# Reading a minibinder's interface with a putative arsenate reductase

The binder covers a mostly helical surface on a putative arsenate reductase from Cystobacterineae, where hydrophobic side chains lie beside acidic and polar ones. Every structure and binding outcome described here is computed, and none comes from an experiment.

Target sequence: MNTVIFACTHNAGRSQIAAAFFNLLADPAKARAISAGTQPAERLHPEVLATMKEMGVDLGDAKPQRLTPELARSAQILVTLGGLPDAPTVADQKREDWPMEDTVGKSAADVEKIRDTTAAMVSDFVNRHGWERPA

Starting minibinder, 83 residues: SAEQIRVSARLLRIVRNAPSPEEGLEEILAVLEAYMSPNEGVFRRLIERLRAAGDGDLRRVLRDVAREDDDPDVEPFRKMFRR

The binder's helix 1 runs from the target's hydrophobic F21, L24 and L25 to a target helix bearing D116, A120, S123 and D124. Its helix 5 and tail meet target E54, M55 and E112. Each variant is made from, and compared with, the best design so far, called the working design. All mutations are in the binder.

## A30->R + Y35->H + M80->L

What comes of arginine and histidine in helix 2, with leucine in helix 5? Predicted affinity falls, and the starting design stays. M80 rests against target F21 and M55, whereas the shorter, branched L80 finds no lasting partner. Position 30 is off the interface, and H35 loses only a faint contact with target A135, so position 80 is the likeliest cause.

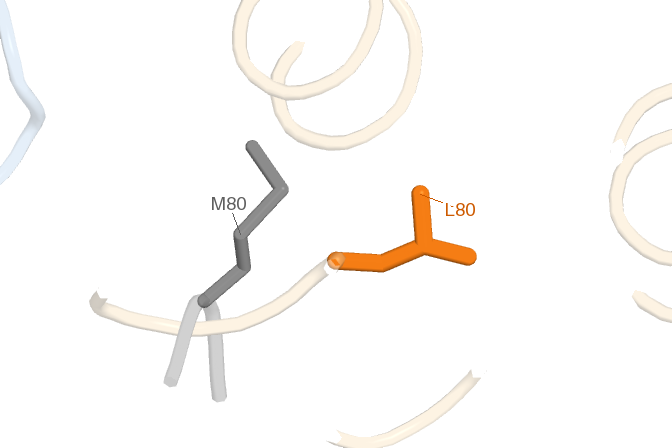
M80->L is shown with the old side chain gray and the new one orange; target residues, blue in other close-ups, are too distant to appear. Here and below, any dashes link polar atoms that lie close in one sampled model; only those that persist from model to model count as bonds in the text.

## R16->T + A34->F + P76->W

Does it pay to shorten a helix 1 side chain while adding aromatics to helices 2 and 5? This variant is a poorer predicted binder and is set aside. R16 lies against target M121, while T16 only grazes A120. F34 settles against target A135, but W76 has no stable contact, and binder K79 lets go of target E54. The losses seem to outweigh the new packing.

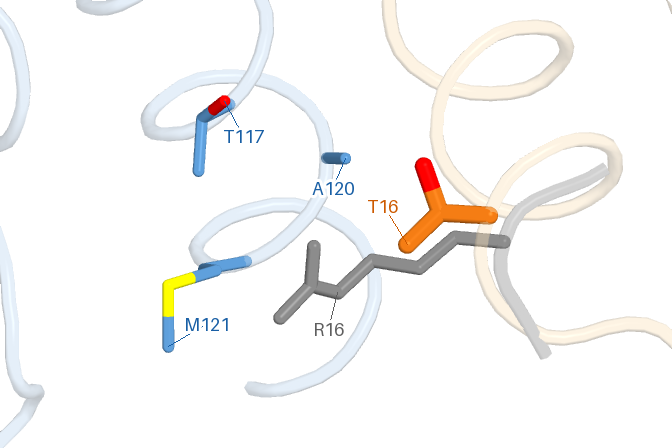
R16->T is shown beside target T117, A120 and M121.

## R10->N

What if this helix 1 arginine becomes a small, neutral asparagine? Predicted binding is improved, and the variant becomes the working design. R10 forms a salt bridge with target E132 and a hydrogen bond to the backbone of R133. N10 trades both for a hydrogen bond to target S123, and binder M80 gains contact with target D116. A short polar side chain may seat the helix better, even at the price of a salt bridge.

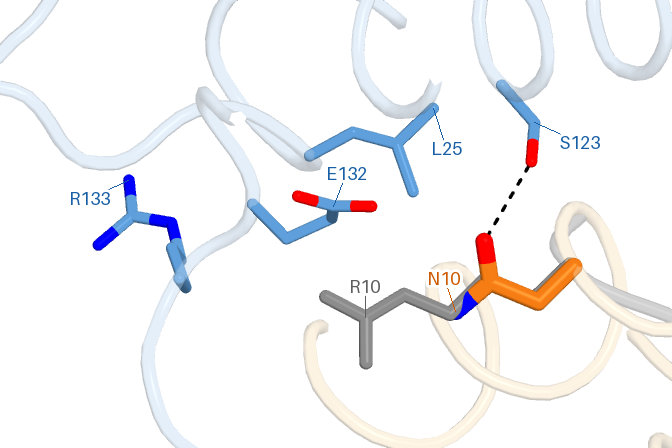
R10->N is shown among target L25, S123, E132 and R133.

## I5->D + R6->F

How does helix 1 fare with aspartate and phenylalanine side by side? Predicted affinity falls sharply, and neither is kept. In the working design, I5 covers target F21 and L24, while R6 lies along target L24, L25 and R133 and hydrogen bonds to the L24 backbone. The variant cannot be placed reliably. Plausibly, aspartate is costly to bury on a hydrophobic patch, and phenylalanine cannot replace the hydrogen bond.

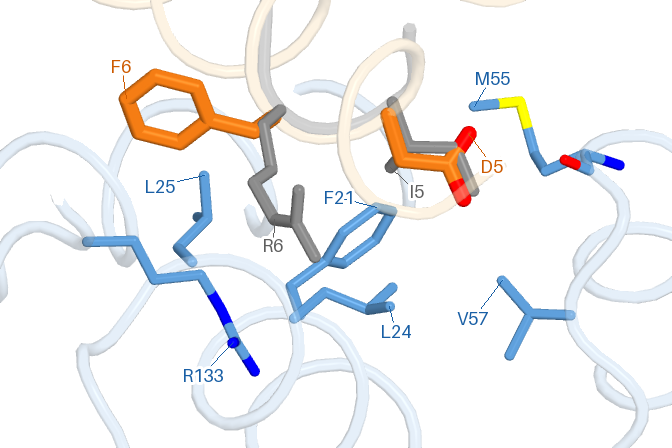
I5->D + R6->F is laid onto the earlier pose, near target F21, L24, L25 and R133.

## R13->F + R16->W + A34->F

Can aromatics stand in for two helix 1 arginines and a helix 2 alanine? The result is far inferior by the score and is dropped. R13 hydrogen bonds to target S123 and lies along D124 and N127, whereas R16 and A34 only skim the target. No dependable arrangement emerges for the variant. Losing the polar contacts of R13 is a reasonable suspect, though that mutation is not tested alone.

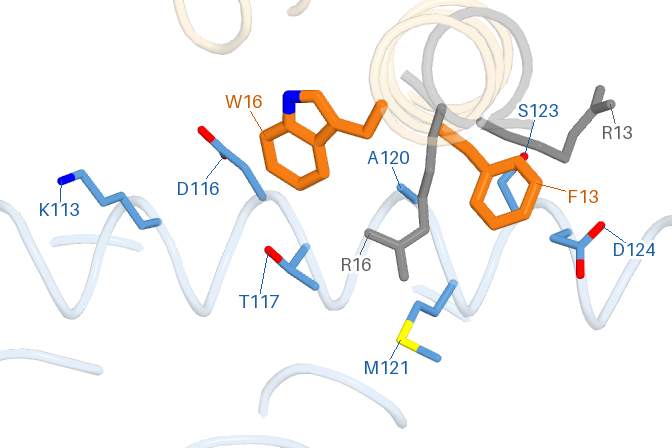
R13->F + R16->W is shown with target residues including A120, M121, S123 and D124.

## R6->K + R16->F

What happens when one helix 1 arginine becomes lysine and another phenylalanine? Predicted binding is greatly reduced, so the working design stands. With no trustworthy model of the complex, the new contacts are unknown. Lysine keeps the charge of R6 but may not reproduce its hydrogen bond to the target's L24 backbone. A rigid ring at position 16 could also fit poorly near target A120 and M121.

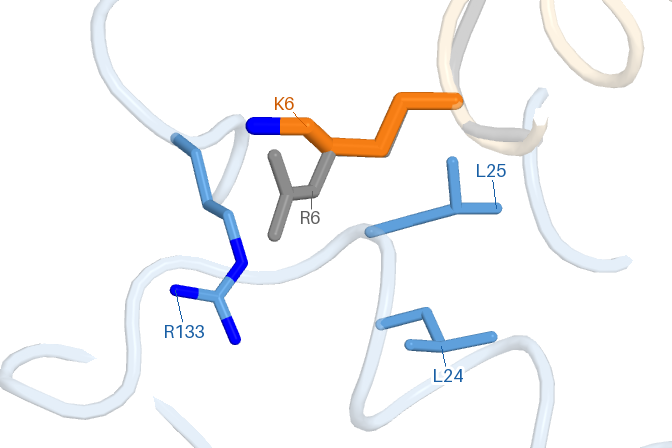
R6->K is shown beside target L24, L25 and R133.

## S1->Q + N39->L + P76->F

Do two loop mutations and a phenylalanine in helix 5 make a difference? They give a poorer predicted binder and are not kept. Neither loop position engages the target before or after. F76 loses proline's light touch on target M55, and binder M80 comes away from target F21, M55 and D116, suggesting that the ring unsettles helix 5.

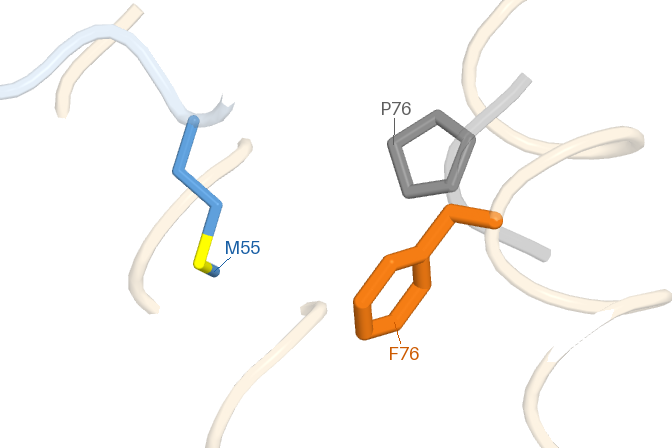
P76->F is shown near target M55, with the old binder laid onto the new pose.

## L12->Y

How does tyrosine compare with leucine at this helix 1 position? Predicted affinity falls steeply, and leucine stays. Both side chains sit against target D116 and A120, and tyrosine even adds a hydrogen bond to D116. Elsewhere, however, binder M80 loses target F21 and M55, and binder Y35 loses target A135. The larger residue probably shifts the binder, costing more than one hydrogen bond repays.

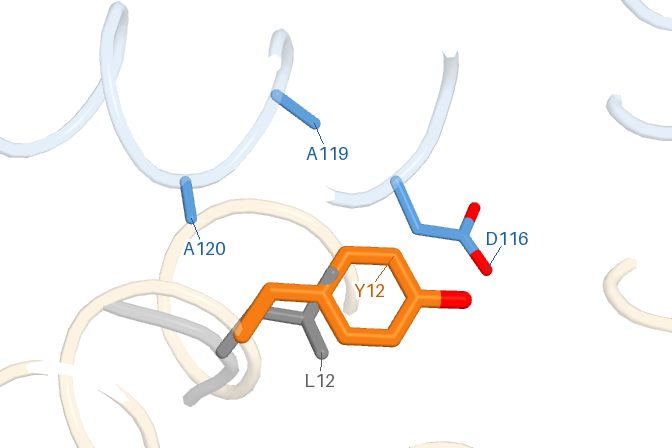
L12->Y is shown with target D116, A119 and A120.

## I5->Y + M80->V

What follows from a larger side chain in helix 1 and a smaller one in helix 5? The variant is a much poorer predicted binder and is discarded. I5 and M80 both contact target F21, with I5 also reaching L24, and M80 reaching M55 and D116. The variant's placement is uncertain, but tyrosine may crowd this patch while valine falls short of it.

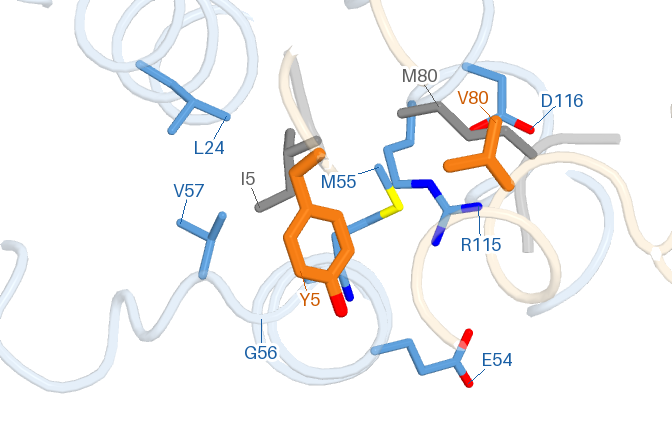
I5->Y + M80->V is shown with target residues including L24, M55, V57 and D116.

## S8->G + P76->I

What do glycine in helix 1 and isoleucine in helix 5 bring? Predicted affinity rises, and both enter the working design. Position 8 has no lasting target contact either way. I76 nestles against target M55, which proline only brushes, and binder K79 regains a hydrogen bond to the target's E54 backbone, although M80 loses some packing. Isoleucine's hydrophobic fit is the likelier explanation, but a contribution from glycine cannot be excluded.

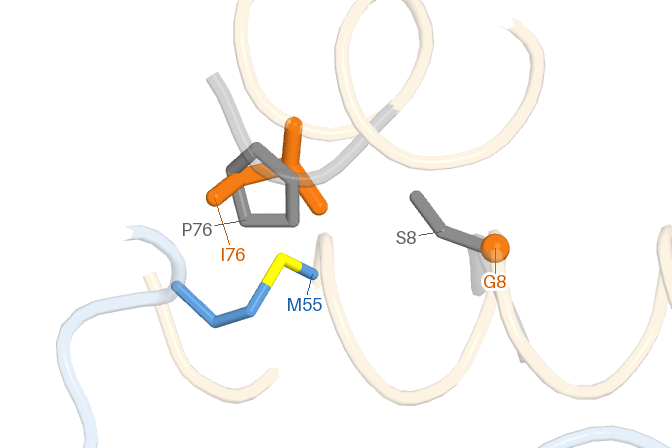
S8->G + P76->I is shown with target M55.

## P38->Q + D55->A + F77->L

Does a set of mutations spread over helix 2, a loop and helix 5 matter? This variant is superior by the score, and all three are carried forward. Q38 comes just within reach of target A135, while binder positions 55 and 77 stay off the interface. Binder K79 gains contact with target M55 but loses its backbone hydrogen bond to R115, and binder Y35 leaves target A135. These contacts do not readily explain the gain.

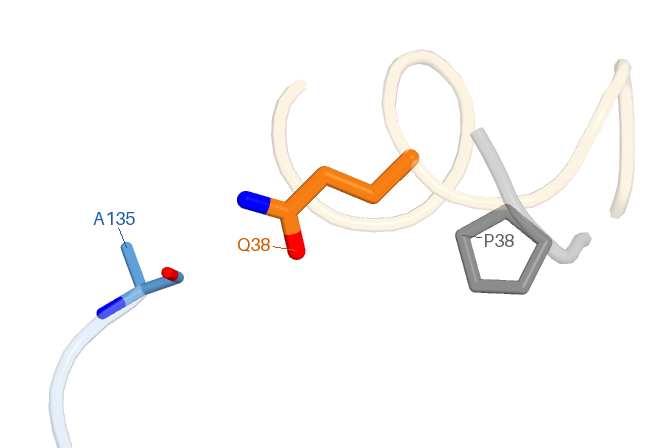
P38->Q is shown near target A135, with the old binder laid onto the new pose.

## A9->I + Q38->M

What is the effect of greasier side chains in helices 1 and 2? Predicted binding is essentially unchanged, and the working design is retained. I9 keeps alanine's contacts with target L25 and A119 and adds F21, while M38 has no stable partner. Meanwhile, binder I5, N10 and L12 lose their contacts with target F21, S123 and A120, respectively, so gains and losses may cancel.

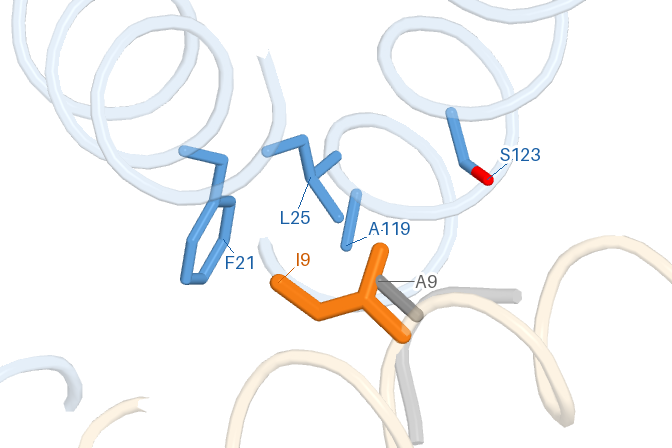
A9->I is shown among target F21, L25, A119 and S123.

## I5->E

Can glutamate take the place of this helix 1 isoleucine? Predicted binding is severely reduced, and I5 remains. Isoleucine covers target F21 and L24, whereas the glutamate variant has no convincing docked position. This lone mutation shows that position 5 matters in its own right, presumably because those hydrophobic neighbours offer a charge nothing in exchange for the water it sheds.

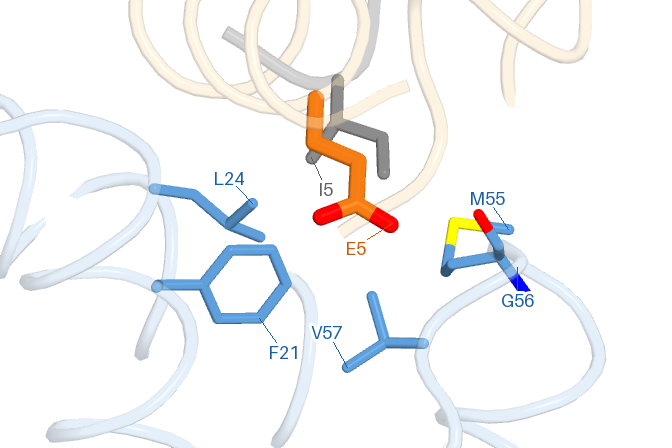
I5->E is laid onto the earlier pose, near target F21, L24, M55 and V57.

## A9->E + R16->N

How do glutamate and asparagine perform further along helix 1? The pair is far inferior by the score and is left behind. A9 sits against target L25 and A119, and R16 against target A120 and M121. The new complex cannot be modelled with confidence. Forcing a charge into alanine's nonpolar setting is a likely problem, and shortening residue 16 may add to it.

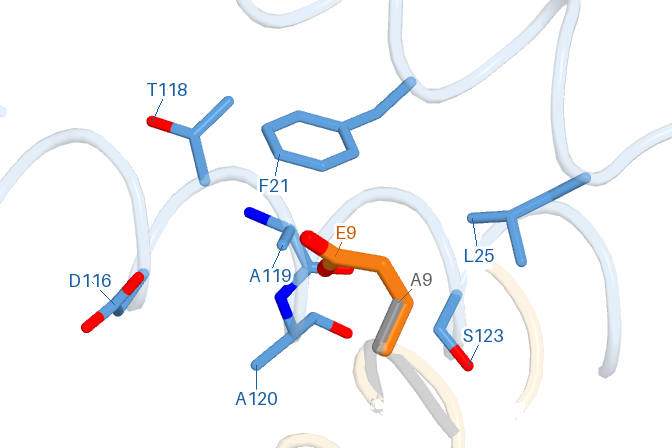
A9->E is laid onto the earlier pose, with target residues including F21, L25 and A119.

## N10->D + D73->N + M80->F

What if helix 1 gains an acid, while helix 5 loses one and takes a phenylalanine? Predicted affinity holds about level, so the mutations are not adopted. D10 preserves the hydrogen bond to target S123, and position 73 stays clear of the target. F80 reaches target F21, D116 and A119 as well as methionine's partner, M55, yet this broader packing brings no net advantage in this combination.

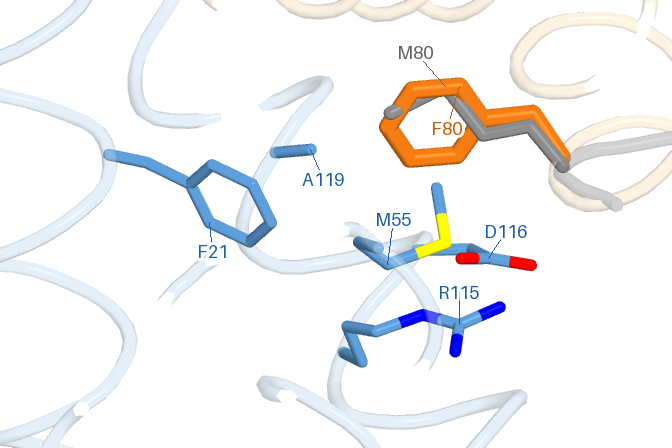
M80->F is shown with target F21, M55, R115, D116 and A119.

## I5->W + N10->L

Where do tryptophan and leucine in helix 1 leave the design? It becomes a far poorer predicted binder, and both are rejected. W5 keeps target F21 and L24, adds M55 and V57, and hydrogen bonds to the M55 backbone. But L10 cannot hydrogen bond to target S123, and binder R6 loses its hold on target L24. The bulky ring may displace helix 1, though the two mutations' effects cannot be separated.

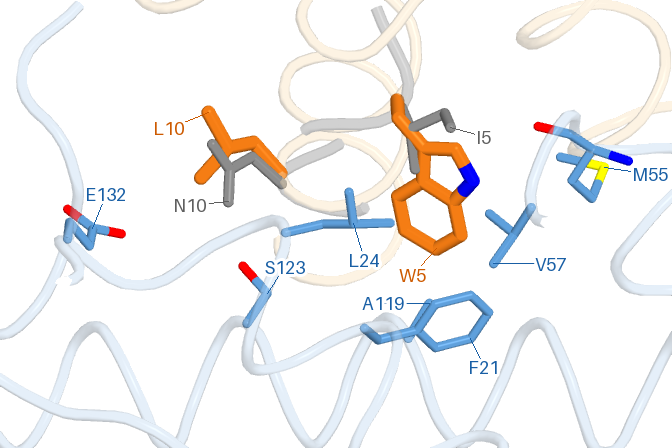
I5->W + N10->L is shown with target residues including F21, L24, M55 and S123.

## A2->E + L11->F + F43->Y

What about glutamate and phenylalanine in helix 1, with tyrosine in helix 3? Predicted binding is improved, making this the working design. E2 leans on target L24, which alanine hardly reaches, while positions 11 and 43 stay off the interface. Binder Y35 returns to target A135, although A9 loses target A119 and N10 its hydrogen bond to target S123. The gain could come from glutamate's longer reach or from changes within the binder.

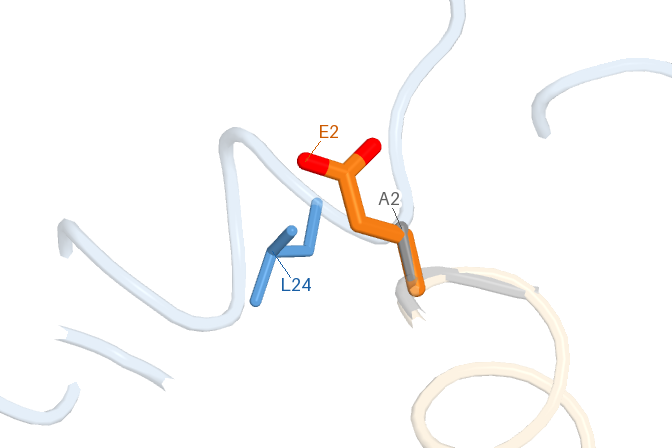
A2->E is shown beside target L24.

## N10->L + I76->Y + R82->H

How does the design respond to leucine in helix 1, tyrosine in helix 5 and histidine in the tail? Predicted affinity falls a long way, and none is kept. L10, like N10, only skims target S123 and E132, and Y76 still meets target M55. The clearest loss is the pair of salt bridges from R82 to target E54 and E112, which the shorter, mostly neutral histidine does not make. Binder R13, R16 and K79 also lose contacts, so the cause may be shared.

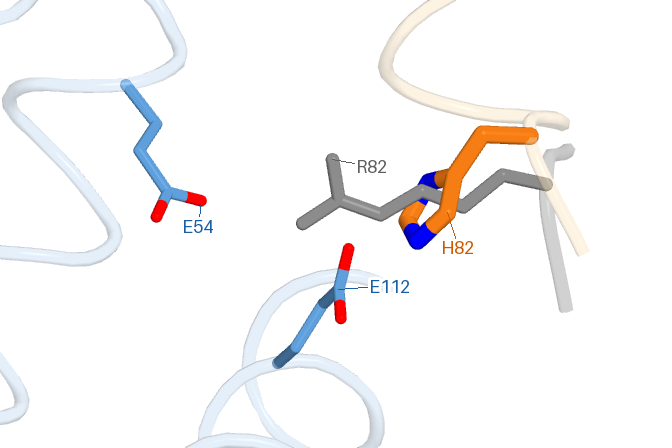
R82->H is shown with target E54 and E112.

## The resulting design and what the target asks of it

The best design overall carries A2->E + S8->G + R10->N + L11->F + P38->Q + F43->Y + D55->A + P76->I + F77->L. It is a far better predicted binder than the start, with a confidently modelled interface.

Its sequence: SEEQIRVGANFLRIVRNAPSPEEGLEEILAVLEAYMSQNEGVYRRLIERLRAAGAGDLRRVLRDVAREDDDPDVEILRKMFRR

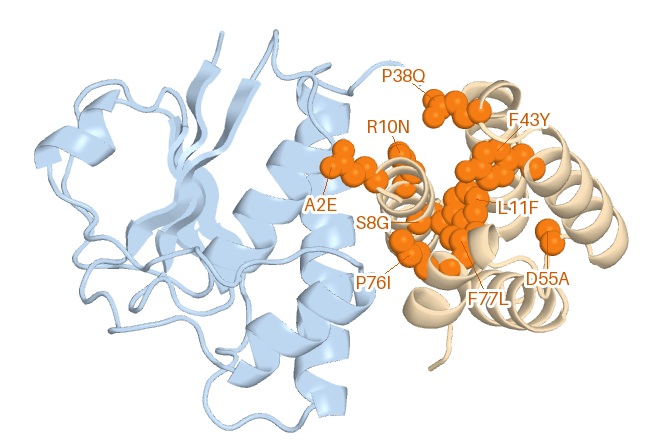
The whole final complex shows the target in pale blue and the binder in pale orange, with side chains that differ from the start as orange spheres.

The predictions favor modestly sized hydrophobic side chains at the heart of the interface: I5 on target F21 and L24, A9 on target L25, L12 on target D116 and A120, and I76 and M80 on target M55. Isoleucine at 9 and phenylalanine at 80 appear tolerated, without evident benefit.

Around these, they favor polar side chains with partners in reach. R6 and K79 hydrogen bond to the target backbone at L24 and E54, and R13 and N17 to target S123 and D124. R16 lies across target A120 and M121, and R82 pairs with target E54 and E112. Binder position 10 does best with a short polar residue.

The clearest things to avoid are glutamate at binder position 5 and tyrosine at 12, each tested alone. With less certainty, since other mutations accompany them, the predictions also disfavor aromatics at 5, 16 and 76, an acid at 9, leucine at 10, leucine or valine at 80, and replacing R6, R13 or R82. Throughout, a new contact has to be weighed against those lost elsewhere.